Our target is a DUF1876 domain-containing protein from Nocardioides.

Here is its sequence: MELTTTRWDVQVFLSEKDGTTHAEARLSSSRREHLSGTGTARLSPEDHVDVAEIGYELATARALMDLGERLRHVAQADIEALAQY

And here is our starting minibinder: SMVTEEQLDEIKRQIGQAFLRLFERIVAKGFPVTDDELDDMRKLRAQGESQGDPEFIAEVDDLMAYALRVRAQ

Folding the sequences together gives this model.
């Protein structure tokens, strides 16, 4: 019995402009090119001095959650298509 | 395939756990949570419901309750 595996890679790209952190989580696989999730974070200037790091973490978490939701919608559509046959 | 769907569910569960731990750190550092972060926690709770994970739901509820008490002060 052989084990079959498939590898997916997710790259997170971060940028910051005017106090807002933007994250894009891009899924790379042979079948799902250009599927990505995005997230932003803007922390108040009144927050702690390590605002940039927390902003990166929040934006990233939101982007990954958004990517997960987009994957769920694709999977649901595939399931519904199979159910019609 | 059905394997792919189980992997997606596990990835979402791991992302949800990481997100919960991030919020625990944010609250522990004294950052007041905004309505946006509360919306994130509500989405995590809904994920726990869809996955049938009452322990995760309880953790999210506890954190939301604590975060709201901190914000009110």
């Amino acid at each position: 019995m052989e084990l079959t595996t498939t590898r997916w890679d997710v790259q997170v790209f971060l940028s910051e402009k005017d106090g807002t952190t933007h994250a894009e989580a891009r899924l790379s696989s042979s079948r799902r090119e250009h599927l990505s999730g995005t997230g932003t974070a803007r922390l108040s200037p009144e927050d702690h001095v390590d605002v940039a790091e927390i902003g990166y973490e929040l934006a990233t978490a939101r982007a990954l959650m958004d990517l997960g939701e987009r994957l769920r919608h694709v999977a649901q559509a595939d399931i519904e298509a199979l159910a019609q046959y | 395939s059905m394997v792919t769907e189980e992997q997606l569910d596990e990835i979402k569960r791991q992302i949800g756990q990481a997100f919960l731990r991030l919020f625990e750190r944010i609250v522990a550092k004294g950052f007041p949570v905004t309505d946006d972060e509360l919306d994130d926690m509500r989405k995590l709770r809904a994920q726990g419901e869809s996955q049938g994970d009452p322990e995760f739901i309880a953790e999210v509820d506890d954190l939301m309750a604590y975060a709201l008490r901190v914000r009110a002060q």

All the structures and binding outcomes that follow are computed, not measured.

## Trial 1

We begin with L22F/E37K. The binder's Leu22 rests against target Glu57 and Leu58, and its Glu37 forms a salt bridge with target Arg62. Applied to the starting design, our first baseline, the pair is predicted to disfavor binding. No reliable pose emerges, but phenylalanine may fit poorly, and lysine may repel Arg62.

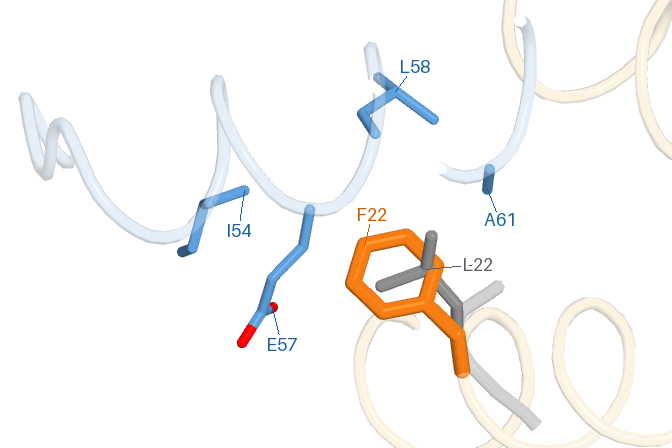
L22F, with the old side chain gray, the new one orange, and target Ile54, Glu57, Leu58 and Ala61 blue. Only one of the repeated predictions is pictured each time, with dashes for its possible hydrogen bonds; the description keeps to bonds found in a majority of the models.

## Trial 2

Next, T4W/L22H/P32Y changes that same leucine and two binder loop residues: Thr4 has no steady partner, and Pro32 grazes target Asp47. The predicted binding verdict: greatly worsened. The binder cannot be placed with confidence. Histidine may be too polar beside target Leu58, though either bulky loop swap could contribute.

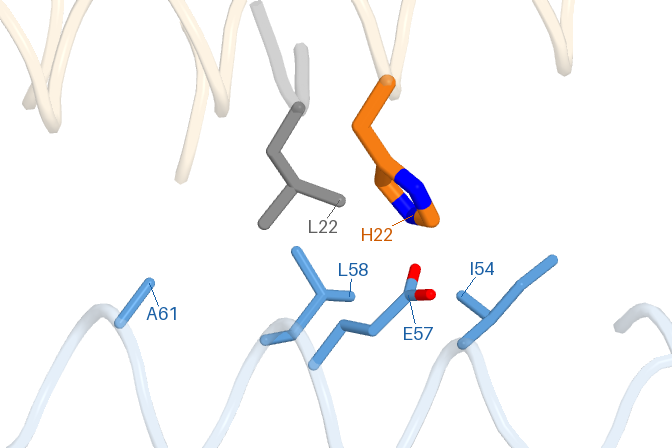
L22H beside target Ile54, Glu57, Leu58 and Ala61.

## Trial 3

Now take L22S/Q47Y, changing Leu22 again along with binder Gln47, which brushes target Met65. Under these swaps, predicted affinity moves downward. We have no dependable pose, but serine is probably too small and polar to cover the surface that leucine does.

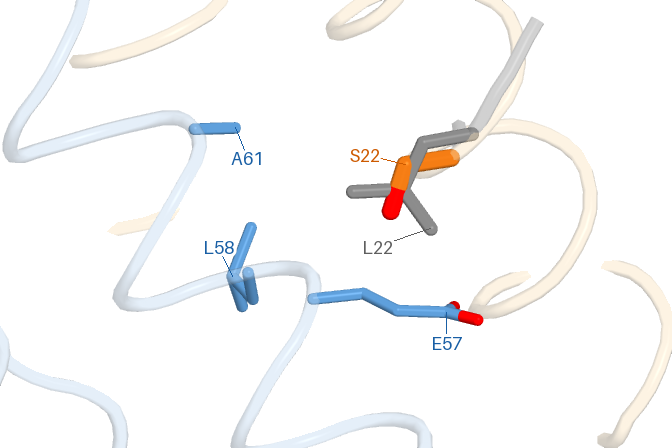
L22S beside target Glu57, Leu58 and Ala61.

## Trial 4

F19M/F31I replaces two binder rings. Phe19 lies against target Ala61, Arg62 and Met65, and Phe31 against target Asp47, His48 and Ile54. If these swaps are made, binding is likely to be better, so this becomes our baseline.

Met19 keeps Ala61 and Met65, while Ile31 meets target Val51. Binder Lys12 gains a salt bridge to target Glu69, and binder Lys29 reaches Ile54, but the binder's second helix loses contacts with Arg62 and Met65. This mixed exchange doesn't clearly explain the gain.

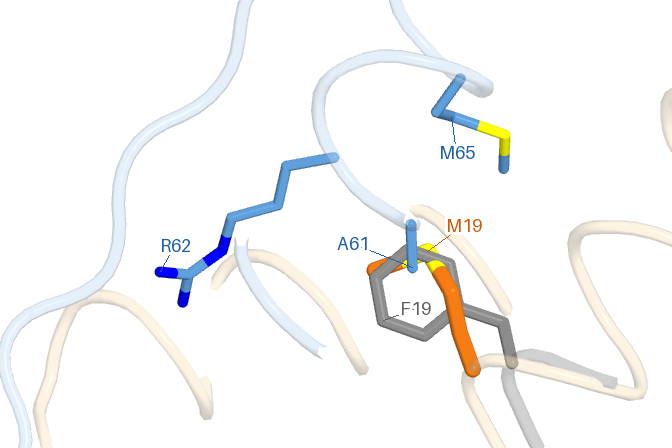
F19M among target Ala61, Arg62 and Met65.

## Trial 5

Consider R25L/E37V. Binder Arg25 leans on target Ile54 and pairs with target Glu57, while binder Glu37 now only skims target Leu43, Leu58 and Arg62. Applied to the baseline, the swaps are predicted to disfavor binding strongly. No trustworthy pose results, but losing the Arg25 salt bridge is a plausible cause.

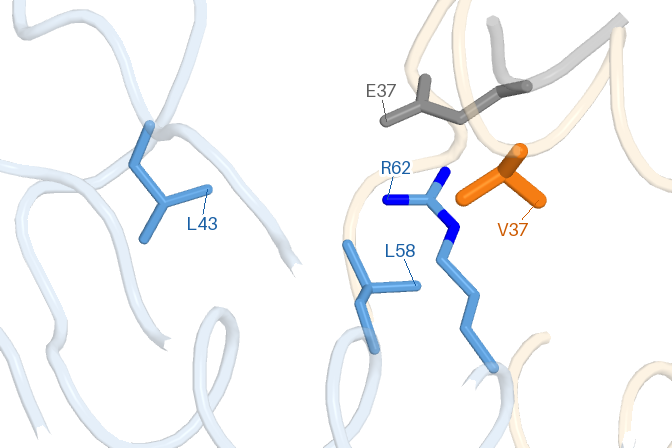
E37V near target Leu43, Leu58 and Arg62.

## Trial 6

L8Y/I15F puts rings on the binder's first helix, where Leu8 touches target Leu71 and Arg72, and Ile15 touches target Leu64 and Met65. The computed verdict on binding: much worse. The pose is uncertain, though the rings may be too bulky to fit between the helices.

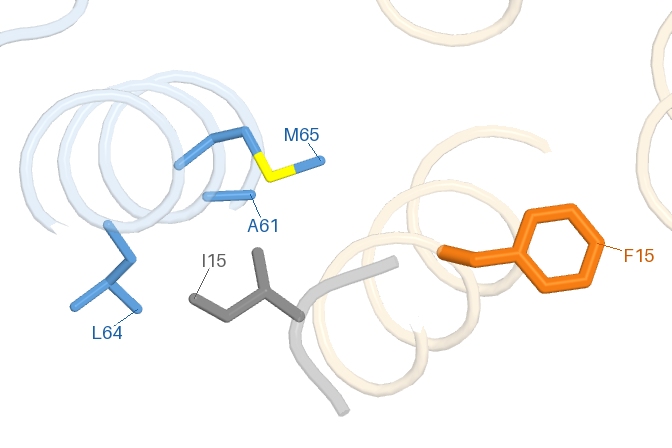
I15F, with the variant laid onto the earlier design's pose, near target Ala61, Leu64 and Met65.

## Trial 7

Now for K12M/M19F/E37L. In the binder, Lys12 pairs with target Glu69, Met19 contacts target Ala61 and Met65, and Glu37 grazes target Leu43, Leu58 and Arg62. Under these swaps, modelled affinity moves sharply upward, and we carry all three forward.

Met12 settles against target Met65 and Gly68, Phe19 spans target Leu58, Ala61, Arg62 and Met65, and Leu37 brushes Leu58 and Arg62. Binder Asp40 and Leu44 regain Arg62 and Met65 respectively, although binder Phe23 leaves Leu58. Fuller nonpolar coverage of the target helix probably helps, but we can't credit any single swap.

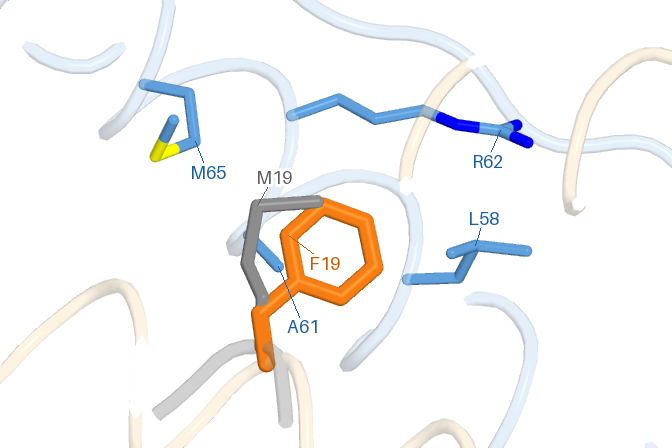
M19F among target Leu58, Ala61, Arg62 and Met65.

## Trial 8

I15F/D40V involves both binder helices. Ile15 sits against target Leu64 and Met65, and Asp40 nestles against target Arg62 in a salt bridge. With these swaps, binding is likely to be far poorer. No convincing pose appears; crowding at position 15 and the lost charge pair are both candidates.

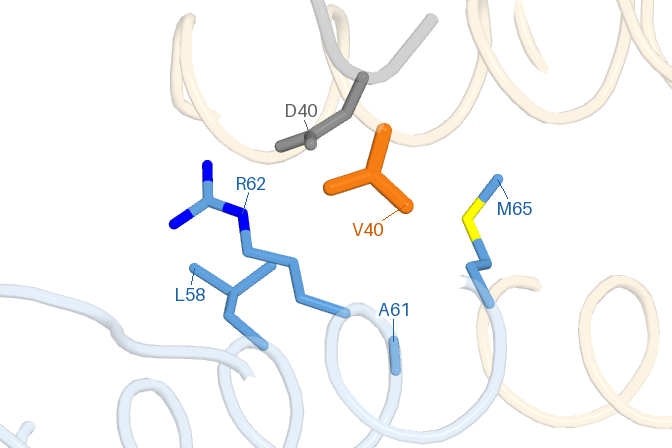
D40V near target Leu58, Ala61, Arg62 and Met65.

## Trial 9

Take F19Q/L22R/Q47L. Binder Phe19 covers target Leu58, Ala61, Arg62 and Met65, binder Leu22 meets target Glu57 and Leu58, and binder Gln47 skims Met65. The predicted binding verdict: sharply worsened.

The pose shifts. Gln19 now touches target Ala61, Leu64 and Met65, Arg22 touches Glu57 and Ala61, and Leu47 rests on Met65. Binder Met12 and Ile15 lose packing, and binder Asp9 loses its salt bridge to target Arg72. Polar side chains seem ill suited to this greasy center.

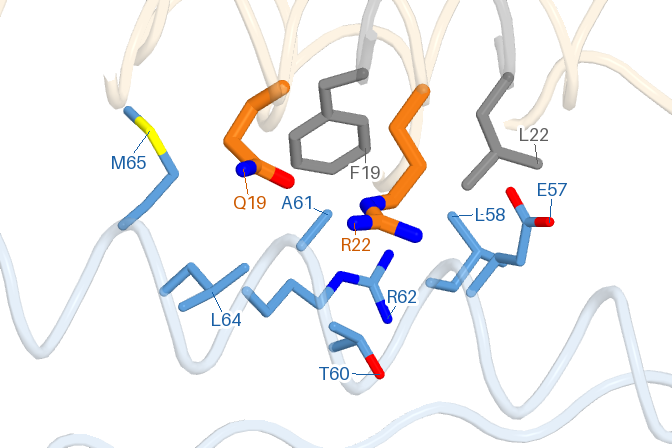
F19Q/L22R with target residues including Glu57, Leu58, Ala61, Arg62, Leu64 and Met65.

## Trial 10

V3M/I31F takes us to the binder's loops. Val3 touches target Trp8, and Ile31 touches target His48 and Ile54. Under this pair, expected affinity rises, giving us a new baseline.

Met3 stays on Trp8. Phe31 keeps isoleucine's partners and adds target Leu43, Asp50 and Val51, while binder Ile26 gains target Leu58. The ring may fill this corner better here, but it isn't tested alone, and trial 4 improves while removing it.

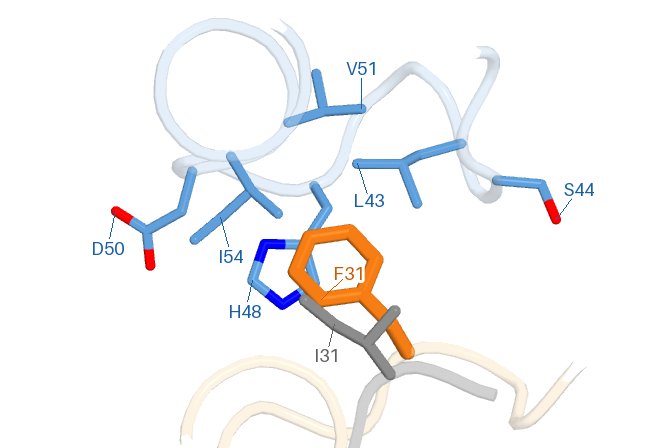
I31F among target Leu43, His48, Asp50, Val51 and Ile54.

## Trial 11

Next is S1H/L44F. Binder Ser1 hydrogen-bonds to target Thr6, and binder Leu44 lies against target Met65. Applied to the baseline, these swaps heavily disfavor predicted binding.

His1 loses the hydrogen bond and merely grazes target Ala75. Phe44 keeps Met65, but binder Ile15 and Phe19 both lose it, and Phe19 also leaves target Arg62. Perhaps the larger ring displaces its neighbors.

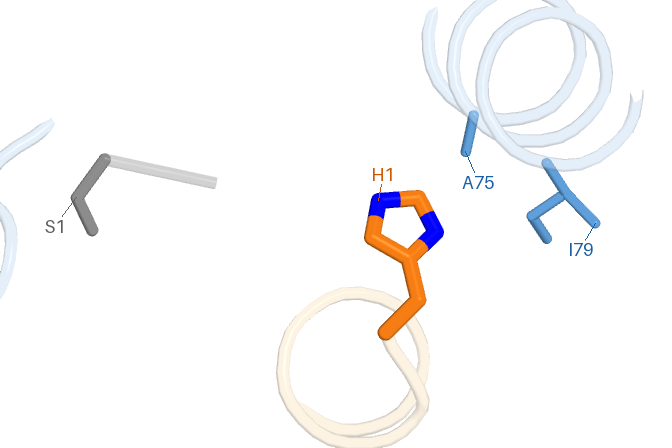
S1H, with the old binder laid onto the new pose, near target Ala75 and Ile79.

## Trial 12

Now consider L8F/F31Y. Binder Leu8 contacts target Leu71 and Arg72, while binder Phe31 sits among target Leu43, His48, Asp50, Val51 and Ile54. The modelled binding verdict: far worse.

Phe8 keeps leucine's partners, but Tyr31 retains only Val51 and Ile54. Binder Asp9, Ile26 and Lys29 lose links to target Arg72, Leu58 and His48, respectively. The added hydroxyl may unsettle the loop, and the ring at position 8 may disturb Asp9.

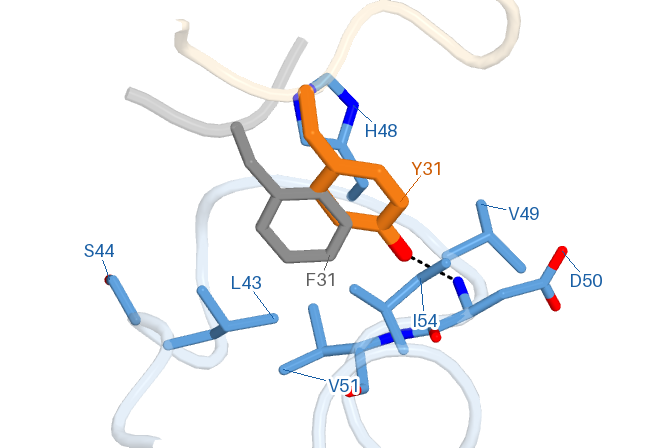
F31Y among target Leu43, His48, Asp50, Val51 and Ile54.

## Trial 13

M12F/D40Y alters binder Met12, which lies over target Met65 and Gly68, and binder Asp40, the charge partner of target Arg62. Under these swaps, computed affinity drops steeply. There is no reliable pose to inspect. A rigid ring may not fit where flexible methionine does, and tyrosine cannot replace the salt bridge.

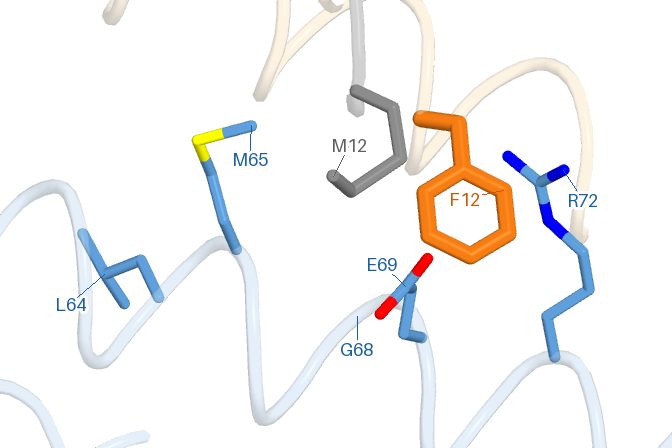
M12F near target Leu64, Met65, Gly68, Glu69 and Arg72.

## Trial 14

L8F/D9E changes two binder neighbors. Leu8 touches target Leu71 and Arg72, and Asp9 forms a salt bridge with that arginine. If we make both swaps, binding is likely to be much poorer.

Yet Glu9 keeps the bridge, and Phe8 keeps leucine's partners while adding target Gly68. Binder Met2 trades target Asp78 for target Thr6. These contacts don't explain so large a drop.

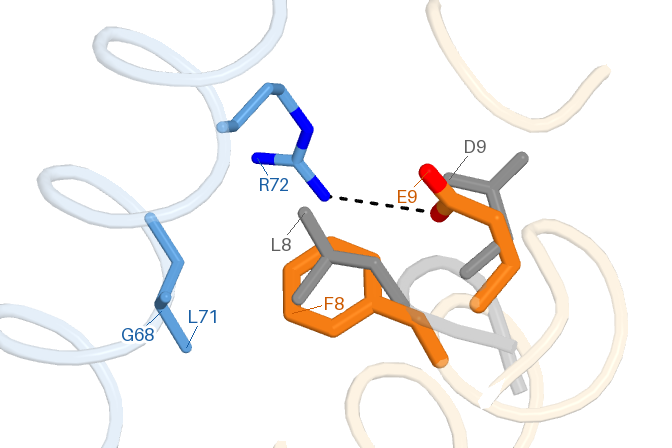
L8F/D9E beside target Gly68, Leu71 and Arg72.

## Trial 15

In V27A/D40I, binder Val27 has no steady target contact, while binder Asp40 pairs with target Arg62. Applied to the baseline, the combination is expected to disfavor binding greatly. The pose is unresolved. Losing the salt bridge is again a suspect, though alanine might also loosen the binder's own packing.

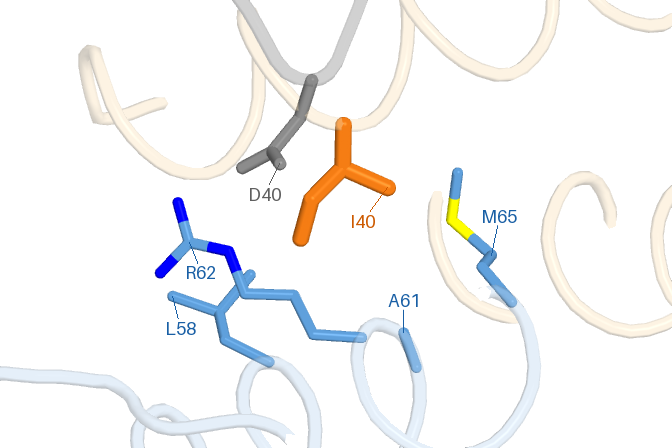
D40I near target Leu58, Ala61, Arg62 and Met65.

## Trial 16

Now take I26V/F31L/P32G. Binder Ile26 rests on target Ile54 and Leu58, binder Phe31 fills its corner beside Ile54, and binder Pro32 brushes target Ser44. The predicted binding verdict: greatly worsened.

Val26 scarcely reaches Ile54, Leu31 holds only target Val51, and Gly32 has no steady partner. Binder Lys29 also loses its backbone hydrogen bond to target His48. The smaller side chains probably leave gaps, and glycine may slacken the loop.

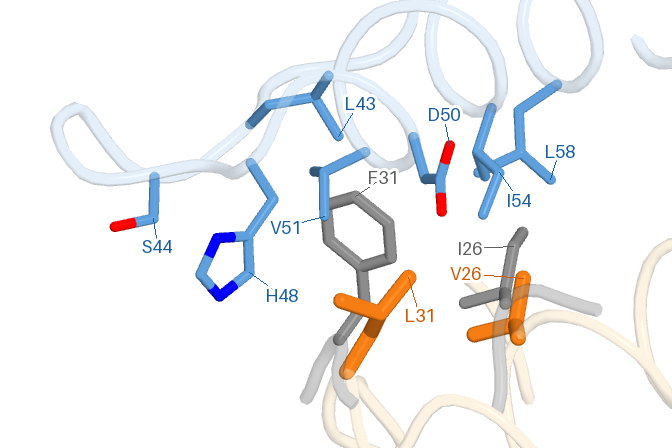
I26V/F31L with target residues including Leu43, His48, Val51, Ile54 and Leu58.

## What this target wants

Our best design comes from trial 10: SMMTEEQLDEIMRQIGQAFLRLFERIVAKGFPVTDDLLDDMRKLRAQGESQGDPEFIAEVDDLMAYALRVRAQ

It differs from the start by V3M/K12M/E37L and is predicted to bind far better, with a confidently modelled interface.

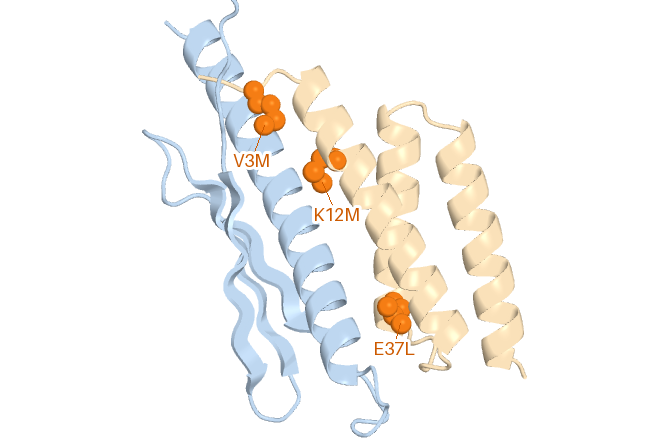
The whole final complex, with the target pale blue, the binder pale orange and the side chains changed by V3M/K12M/E37L as orange spheres.

The predictions favor a nonpolar stripe on the binder's first helix, made of Leu8, Met12, Ile15, Phe19, Leu22 and Ile26, lying along the target helix from Ile54 to Arg72. Binder Leu37 and Leu44 support it at target Leu58 and Met65. At either end, binder Met3 meets target Trp8, and binder Phe31 fills the corner by target His48 and Ile54.

Around that stripe, they favor complementary charges: binder Asp9, Arg25, Lys29 and Asp40 opposite target Arg72, Glu57, Asp50 and Arg62, respectively.

They argue against rings at binder positions 8, 12, 15, 22 and 44, polar residues at 19 and 22, trimming 26 and 31 together, and removing the charge at 25 or 40. Every trial combines swaps, so take each of these preferences as an inference.